Mutations in an antibody against a Bradyrhizobium DUF6894 protein

The target was a DUF6894 domain-containing protein from Bradyrhizobium, possibly a single domain of it: MSRYFFHVVGGDREYRDDNGLRFDSSQDAAAHAAKIAAELAQDGDQYRGFAVVVTDEDDRELKRVFVKLTEASS

The starting antibody Fv, with its heavy chain (HC) and light chain (LC) each numbered sequentially, was: VH: QVQLQQPGAELVKPGASVKLSCKASGYTSTLDIDHWVKQRPGHGLEWIGEIWPSLDDTNYNEKIQKKATLTADKSSSTAFMQLSSLTSEDSAVYYCARRRHFTFDIVWGAGTTVTVSS VL: DILLTQSPAILSVSPGERVSFSCRASQSVSSYLHWYQQRTNGSPRLLIKYATKLVSGIPSRFSGSGSGTDFTLSINSVESEDIANYYCQQTDDYPYTFGSGTKLEIK

The predicted pose of the binder on its target:
């Protein structure tokens, strides 16, 4: 298991994850990031253009999951 | 600024269930995490589990699996813990605590004293 | 589960003395170790987060040190209001765990 961090970034704002979570693989961490991104998309427009950035303990970017607003029919 | 409101006491019979509430007032965040902690008289603190209300995701201490069920109602900013099949070993103070996902900013409730008595 | 061992169980000191609380983890928790104060009939109160970071509003007489497996909470000059139980908690891995606590008494 490795520790992964889930930073929320967009524009000039960055919310860094100081705690992180342990997962067996980067694929599991990416799935967790997708859940976070989907929830942020439901929270109105305040996270428009944001992404959830998954890093390892050395702050190396492993995945980037963009927050996509929920669209009714497009 | 966040405050957590818990009922002060619950008196319950062995074998019954009880649902404890933890209502947040003040500003909350999408990624706040609610924790529950048990403290028996004369014992230390035991982590029960957590719920991520926005993700509807739970993590439990395996030693107390099936004793507790954590839920949350985002619209009322209230977390719940149901304790089932109560015995005298479940008599304790139960705290809720709320932490931010990104930082370790944590606020504690005053605790609910559960007394299991016939 | 990560076991946190706190020693001693009871510290008895005079006002103004320096005291140190020990917490040892059964495996490395890096810096994911936090310290709480709990007064009689009170809720836990976070003092130190991530091993060394003093929480806003906590008196500067409190400090934390250590990383990995050995951690210390210190009070550089004990006051009567510091009478309480002190607990360490790790959040490195599930399940999160607390130490057994150290009770601070004033002679």

All structures and binding effects described here were computed, not measured.

1. With HC D32P, in CDR-H1, predicted binding to the target rose. Neither aspartate nor proline made steady contact with the target, so the changes appeared elsewhere. HC Leu31 came to rest against target Glu39, HC Ser54 gained a hydrogen bond to the same glutamate, and HC His101 packed against target Phe6. Proline restricts the backbone and carries no charge, and either property may have helped the surrounding loops settle. This variant became the baseline.

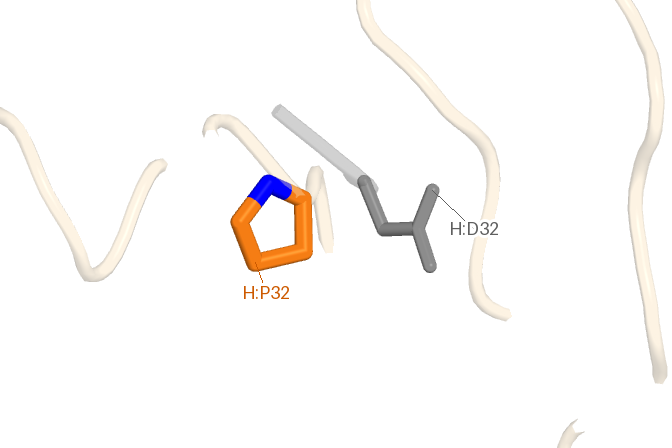
HC D32P is shown with the old side chain in gray and the new in orange; target residues, blue in the close-ups, are too distant to appear here. Only one of the repeated predictions is pictured each time, with dashes for its possible hydrogen bonds; the text follows the consensus of the predictions, so the two can differ.

2. For predicted binding, HC F102G in CDR-H3 was strongly beneficial. The phenylalanine had lain against target Val8, Tyr15, Arg16 and Asp17 while its backbone formed a hydrogen bond with the backbone of target Asp18. Glycine gave up all that packing but kept the bond, and LC Tyr50 gained a hydrogen bond to target Asn19. Touching the target does not always mean fitting it: the ring probably crowded this polar loop, whereas glycine may have let the backbones meet comfortably. The mutation was carried forward.

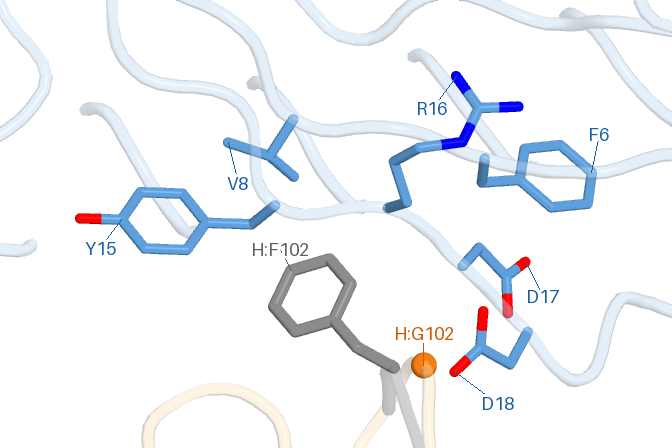
HC F102G is shown with target Phe6, Val8 and Tyr15 through Asp18.

3. When HC W52Y and LC D93Y were made together, modelled affinity was about the same. In CDR-H2, Trp52 had spanned target Leu21 and His32, but the smaller tyrosine reached only His32. In CDR-L3, Tyr93 kept the aspartate's packing against target Arg22 and added a hydrogen bond to it. HC His101 also lost contact with target Asp17. A loss on one chain may have offset a gain on the other, or both mutations may have mattered little. Neither was kept.

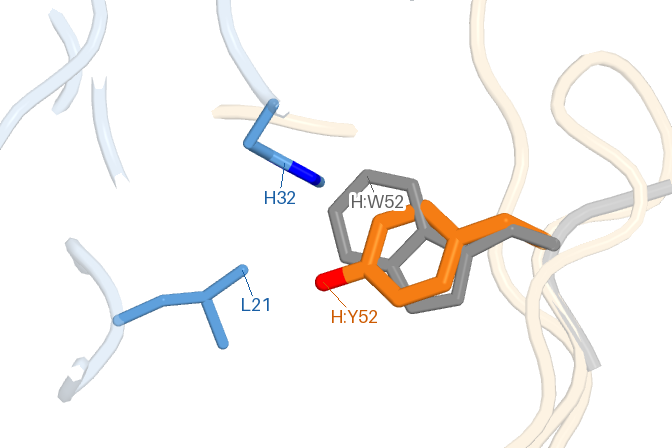
HC W52Y is shown with target Leu21 and His32.

4. With HC W52Y and HC G102F combined, predicted binding fell. Tyr52 now only grazed target Leu21 and His32. The restored Phe102 pressed against target Val8, Tyr15 and Arg16 and retained the backbone bond to Asp18, while HC Thr30 picked up a hydrogen bond to target Tyr47. Variant 2 made the phenylalanine a likely culprit, although the thinner contact at HC position 52 could also have contributed. The baseline stayed as it was.

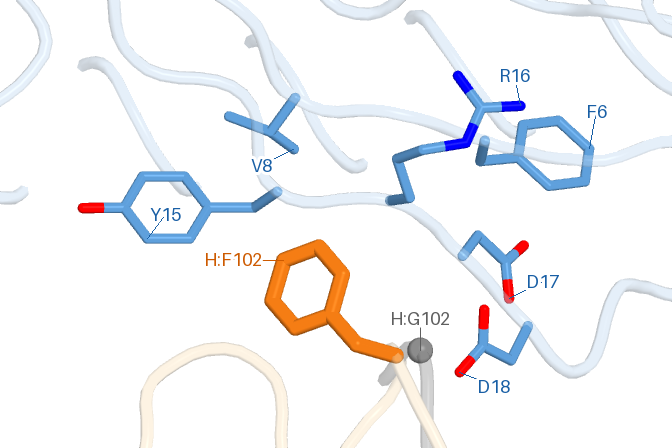
HC G102F is shown with target Phe6, Val8 and Tyr15 through Asp18.

5. As far as computed binding went, HC W52T was detrimental. Threonine lost the tryptophan's hold on target Leu21 and His32 altogether. Three other interactions went too: the salt bridge from HC Asp57 to target Lys35, the packing of HC His101 on target Asp17, and the hydrogen bond from LC Tyr50 to target Asn19. A broad aromatic ring seemed to be needed to cover this patch, and perhaps to steady the whole antibody against the target. Trp52 was retained.

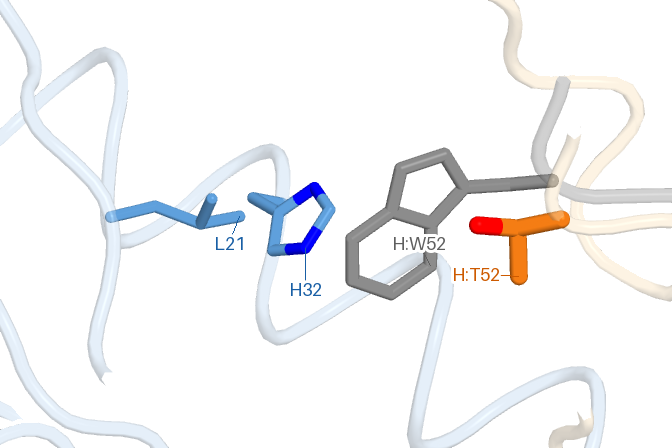
HC W52T is shown with target Leu21 and His32.

6. When LC Y32M was made in CDR-L1, predicted affinity slipped. The tyrosine had sat against target Arg3 and Asn19 and formed a hydrogen bond with the Asn19 backbone. Methionine touched both residues but lost the bond. It also replaced a rigid, flat ring with a flexible chain, which may have made a poorer surface for the planar groups of arginine and asparagine. The mutation was dropped.

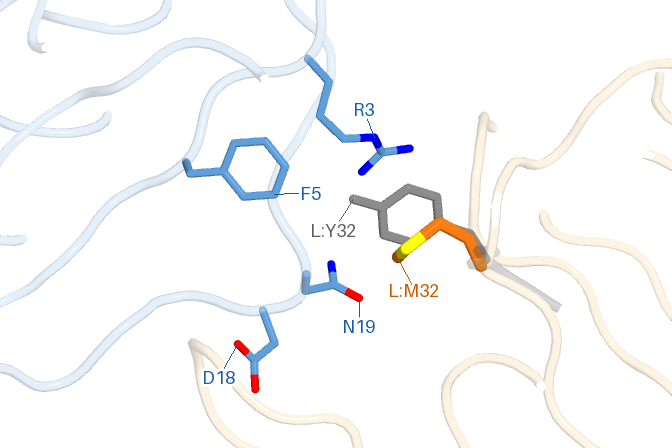
LC Y32M is shown with target Arg3, Phe5, Asp18 and Asn19.

7. With HC F104W and LC Y32F together, binding improved in the model. In CDR-H3, Phe104 had made no lasting contact, and the larger tryptophan just brushed target Asn19. LC Phe32 kept the packing on target Arg3 and Asn19 but gave up the backbone hydrogen bond. That bond therefore looked dispensable, suggesting that methionine had suffered more from lacking a ring. The contacts did not explain the gain, and neither mutation could be credited alone. Both entered the baseline.

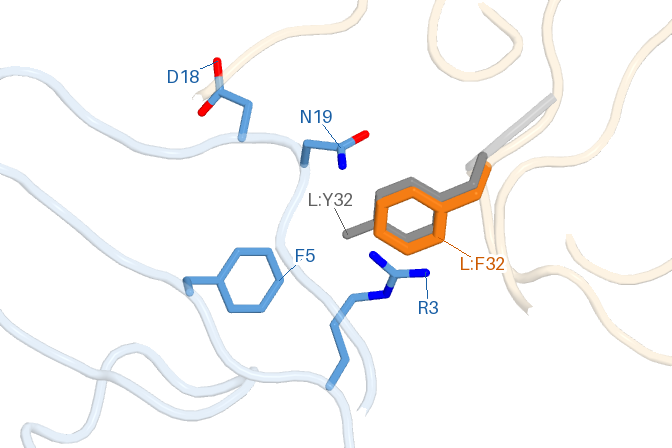
LC Y32F is shown with target Arg3, Phe5, Asp18 and Asn19.

8. For predicted binding, the pairing of HC D57E and HC G102V was strongly detrimental. Glu57, in CDR-H2, preserved the salt bridge to target Lys35. Val102 packed against target Arg16 and Asp17 and formed backbone hydrogen bonds with both Asp18 and Asn19, and HC Thr30 reached target Leu40. However, HC His101 lost its hydrogen bond to the target Phe6 backbone and its packing on Phe6 and Asp17. Valine branches right beside the backbone and may have pushed its neighbour out of place, though the pair did not isolate this effect. Both mutations were discarded.

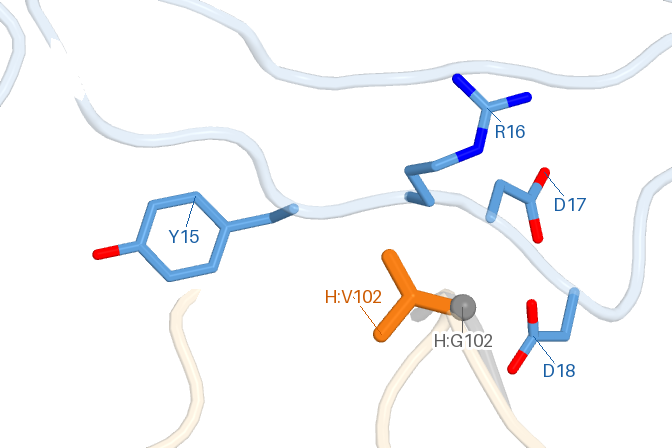
HC G102V is shown with target Tyr15, Arg16, Asp17 and Asp18.

9. When HC L55F and LC F32Y were made, computed affinity was essentially preserved. In CDR-H2, Leu55 had touched only target Lys35, whereas phenylalanine spread along the helix to His32 and Ile36 as well. LC Tyr32 packed on target Arg3 and Asn19 as phenylalanine had, without regaining its earlier hydrogen bond. Unless opposing effects cancelled, the helix tolerated a larger hydrophobic residue without rewarding it, and either ring served at LC position 32. The baseline was unchanged.

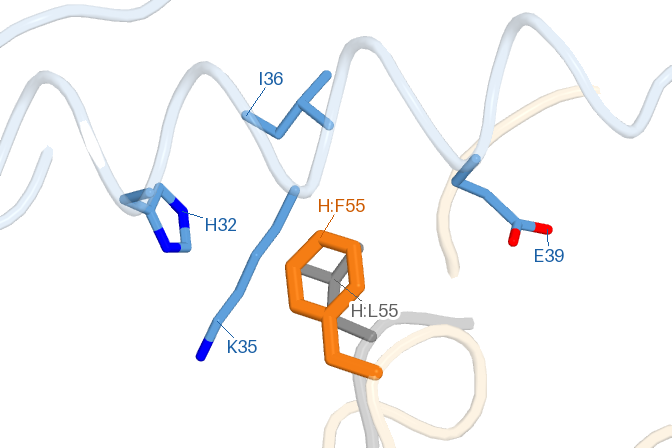
HC L55F is shown with target His32, Lys35, Ile36 and Glu39.

10. With HC G102T and LC D92A, predicted binding dropped sharply. Thr102 made the same contacts that valine had, and HC His101 again came away from target Phe6 and Asp17. In CDR-L3, Ala92 kept a hydrogen bond from its backbone to target Arg3 but lost the one to Arg22, along with the aspartate's salt bridges to both arginines. New contacts from LC Asp93 to target Arg22, and from HC Thr30 to target Leu40 and Tyr47, did not compensate. The repeated displacement of HC His101 pointed to the branched side chain, although the lost charge may have added to the cost. Neither mutation was adopted.

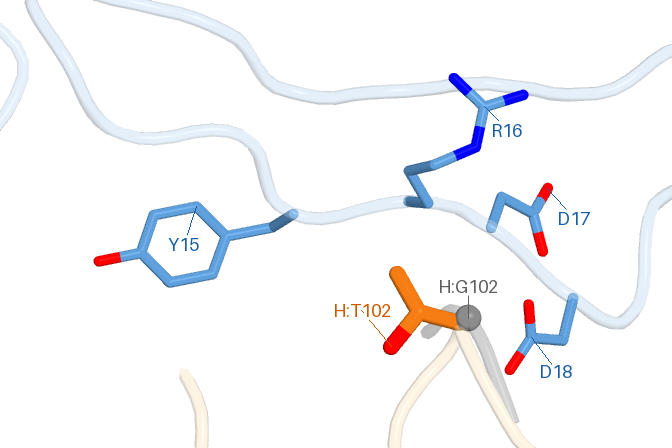
HC G102T is shown with target Tyr15, Arg16, Asp17 and Asp18.

11. In terms of modelled binding, HC T30V with HC H101I was unfavorable. Valine resembles threonine in shape but lacks its hydroxyl, so the CDR-H1 hydrogen bond to target Asp43 became simple packing. Ile101 touched target Ile36 instead of Phe6 and Asp17, and its side chain could not hydrogen-bond to the Phe6 backbone. LC Lys53 gained a salt bridge to target Asp18. Each mutation had removed a polar anchor, so either could have caused the decline, and both were set aside.

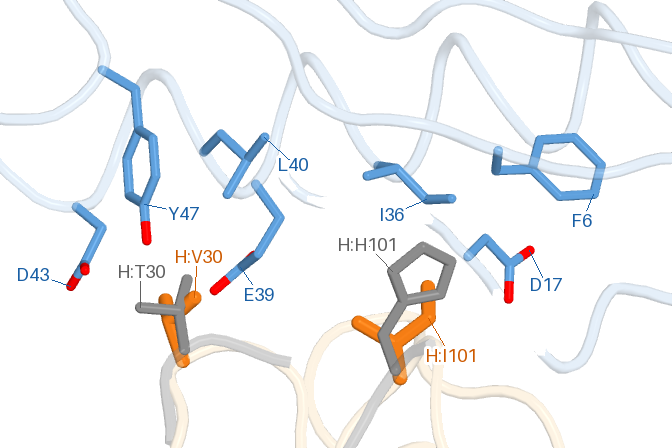
HC T30V and H101I are shown with target Phe6, Asp17, Ile36, Glu39, Leu40, Asp43 and Tyr47.

12. When HC G102F was made alone, expected affinity declined. The ring packed against target Val8 and Tyr15, and the backbone bond to Asp18 survived. With no second mutation to confuse matters, this supported the reading of variants 2 and 4: the added hydrophobic contact apparently did not repay the cost of fitting a side chain here. Glycine stayed.

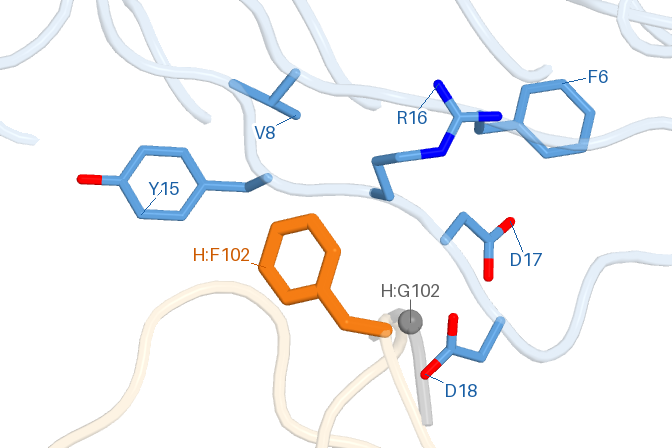
HC G102F is shown with target Phe6, Val8, Tyr15 and the adjoining Arg16 through Asp18.

13. With HC H101I on its own, predicted binding weakened. As in variant 11, isoleucine exchanged the histidine's contacts with target Phe6 and Asp17 for one with Ile36. This mutation was thus enough to cause a decline without HC T30V. Histidine offers both a flat ring for packing and a nitrogen for hydrogen bonding to the strand's backbone, a combination that isoleucine cannot supply. His101 was retained.

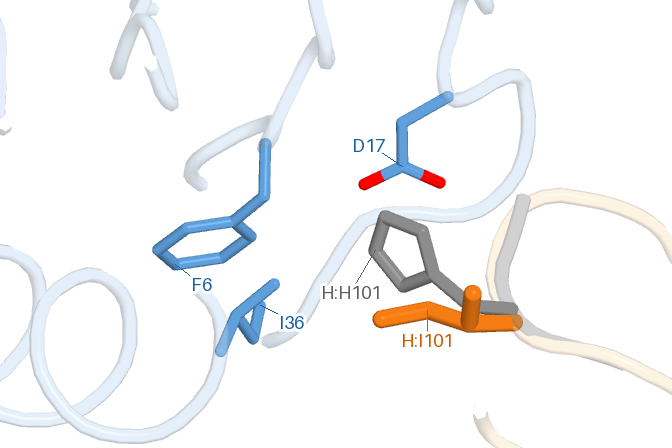
HC H101I is shown with target Phe6, Asp17 and Ile36.

14. As far as predicted binding went, LC T91V with LC D92N was neutral. Both CDR-L3 residues still bonded to target Arg3 through their backbones, which requires no particular side chain. Asn92 lost the salt bridges and the backbone bond to target Arg22, but added a hydrogen bond to Arg3, while LC Asp93 took over the salt bridge to Arg22. HC Trp104 also packed on target Asn19, and LC Phe32 on target Phe5. These replacements may have covered the loss, implying that the charge at LC position 92 was not essential. The baseline stood.

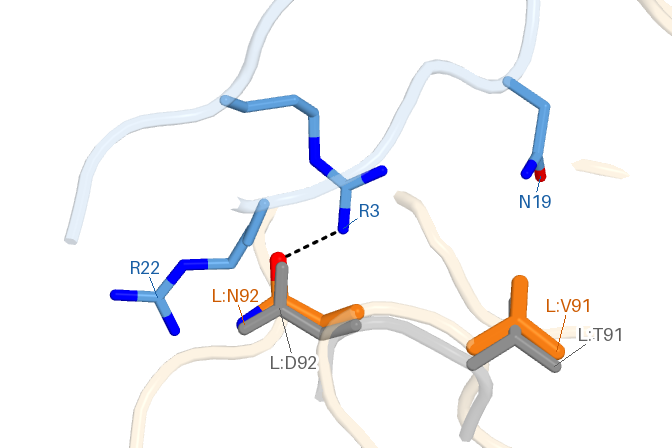
LC T91V and D92N are shown with target Arg3, Asn19 and Arg22.

15. When HC D57E was made alone, modelled affinity held steady. The longer glutamate kept the salt bridge to target Lys35 and also packed against it, and HC Thr30 gained a hydrogen bond to target Tyr47. Lysine is flexible and could presumably accommodate either acid. This result suggested that HC G102V had driven the large drop in variant 8. Asp57 remained in the baseline.

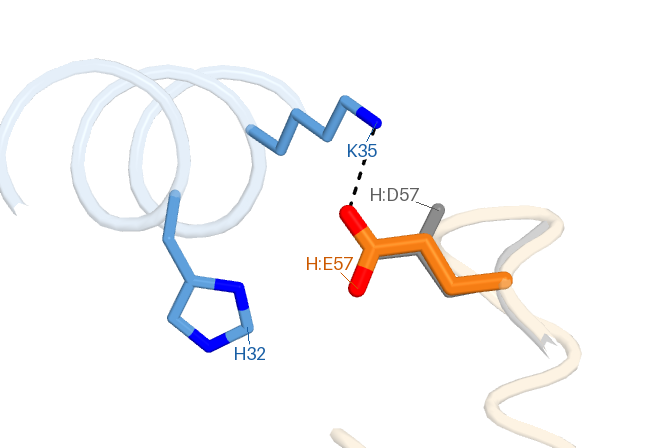
HC D57E is shown with target His32 and Lys35.

16. With HC L31H, in CDR-H1, predicted binding fell steeply. Leucine had rested on target Glu39 in the helix, whereas histidine contacted Leu40, and the neighbouring HC Thr30 lost its hydrogen bond to target Asp43. The more rigid, polar ring may have fitted poorly against the helix and shifted the loop. These modest contact changes did not fully explain so large an effect. Leu31 was kept.

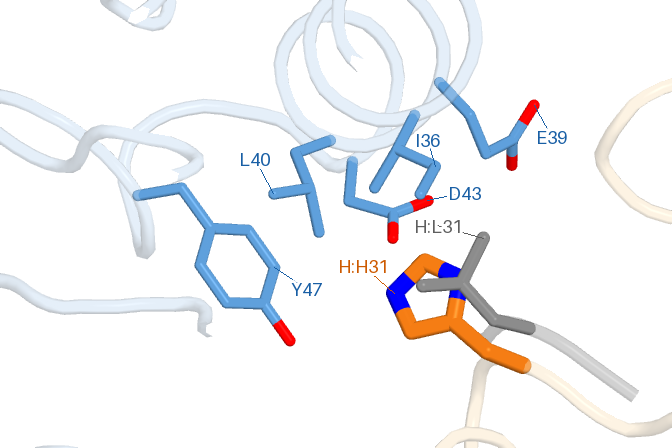
HC L31H is shown with target Ile36, Glu39, Leu40, Asp43 and Tyr47.

17. For computed binding, HC T30I with HC G102F was detrimental. Ile30 traded the hydrogen bond to target Asp43 for packing on Tyr47. Phe102 lay against target Val8, Tyr15, Arg16 and Asp17, with backbone bonds to Asp18 and Asn19. Meanwhile HC Leu31 left target Glu39, and LC Thr91 lost its bond to target Arg3. Because Phe102 had already been unfavorable alone, the effect of Ile30 remained uncertain. Neither mutation was carried forward.

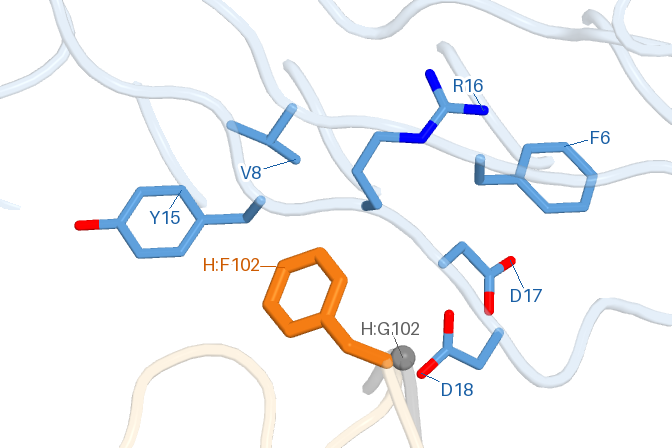
HC G102F is shown with target Phe6, Val8, Tyr15, Arg16, Asp17 and Asp18.

The best design was variant 7, which carried HC D32P, F102G and F104W together with LC Y32F. It had a confidently modelled interface and was predicted to bind far better than the starting antibody. Its sequence was: VH: QVQLQQPGAELVKPGASVKLSCKASGYTSTLPIDHWVKQRPGHGLEWIGEIWPSLDDTNYNEKIQKKATLTADKSSSTAFMQLSSLTSEDSAVYYCARRRHGTWDIVWGAGTTVTVSS VL: DILLTQSPAILSVSPGERVSFSCRASQSVSSFLHWYQQRTNGSPRLLIKYATKLVSGIPSRFSGSGSGTDFTLSINSVESEDIANYYCQQTDDYPYTFGSGTKLEIK

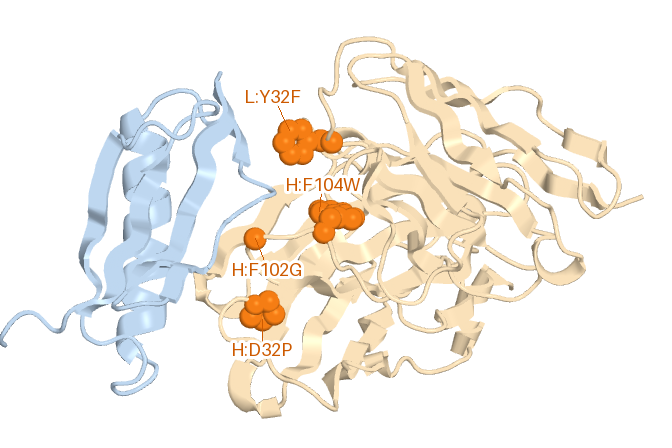
The whole final complex is shown with the target in pale blue, the antibody in pale orange and the side chains that differ from the start as orange spheres.

At the center of the interface, the predictions favored glycine at HC 102, bonding backbone to backbone with target Asp18, beside a histidine at HC 101 that engaged target Phe6 and Asp17. Along the target helix, they favored leucine at HC 31 against Glu39 and a large aromatic residue at HC 52 spanning His32 and the nearby Leu21. Either acid at HC 57 suited target Lys35. HC Thr30 bonded to target Asp43, and HC Ser54 and Lys74 to target Glu39, though none was tested alone. Proline at HC 32 appeared to help indirectly.

On the LC, the predictions favored an aromatic ring at position 32 against target Arg3 and Asn19, with Tyr50 also contacting that asparagine. The backbones of LC 91 and 92 held target Arg3, and an acid at LC 92 or 93 could pair with target Arg22. The changes to avoid were bulky or branched side chains at HC 102, isoleucine at HC 101, histidine at HC 31, and removal of the ring at HC 52 or LC 32.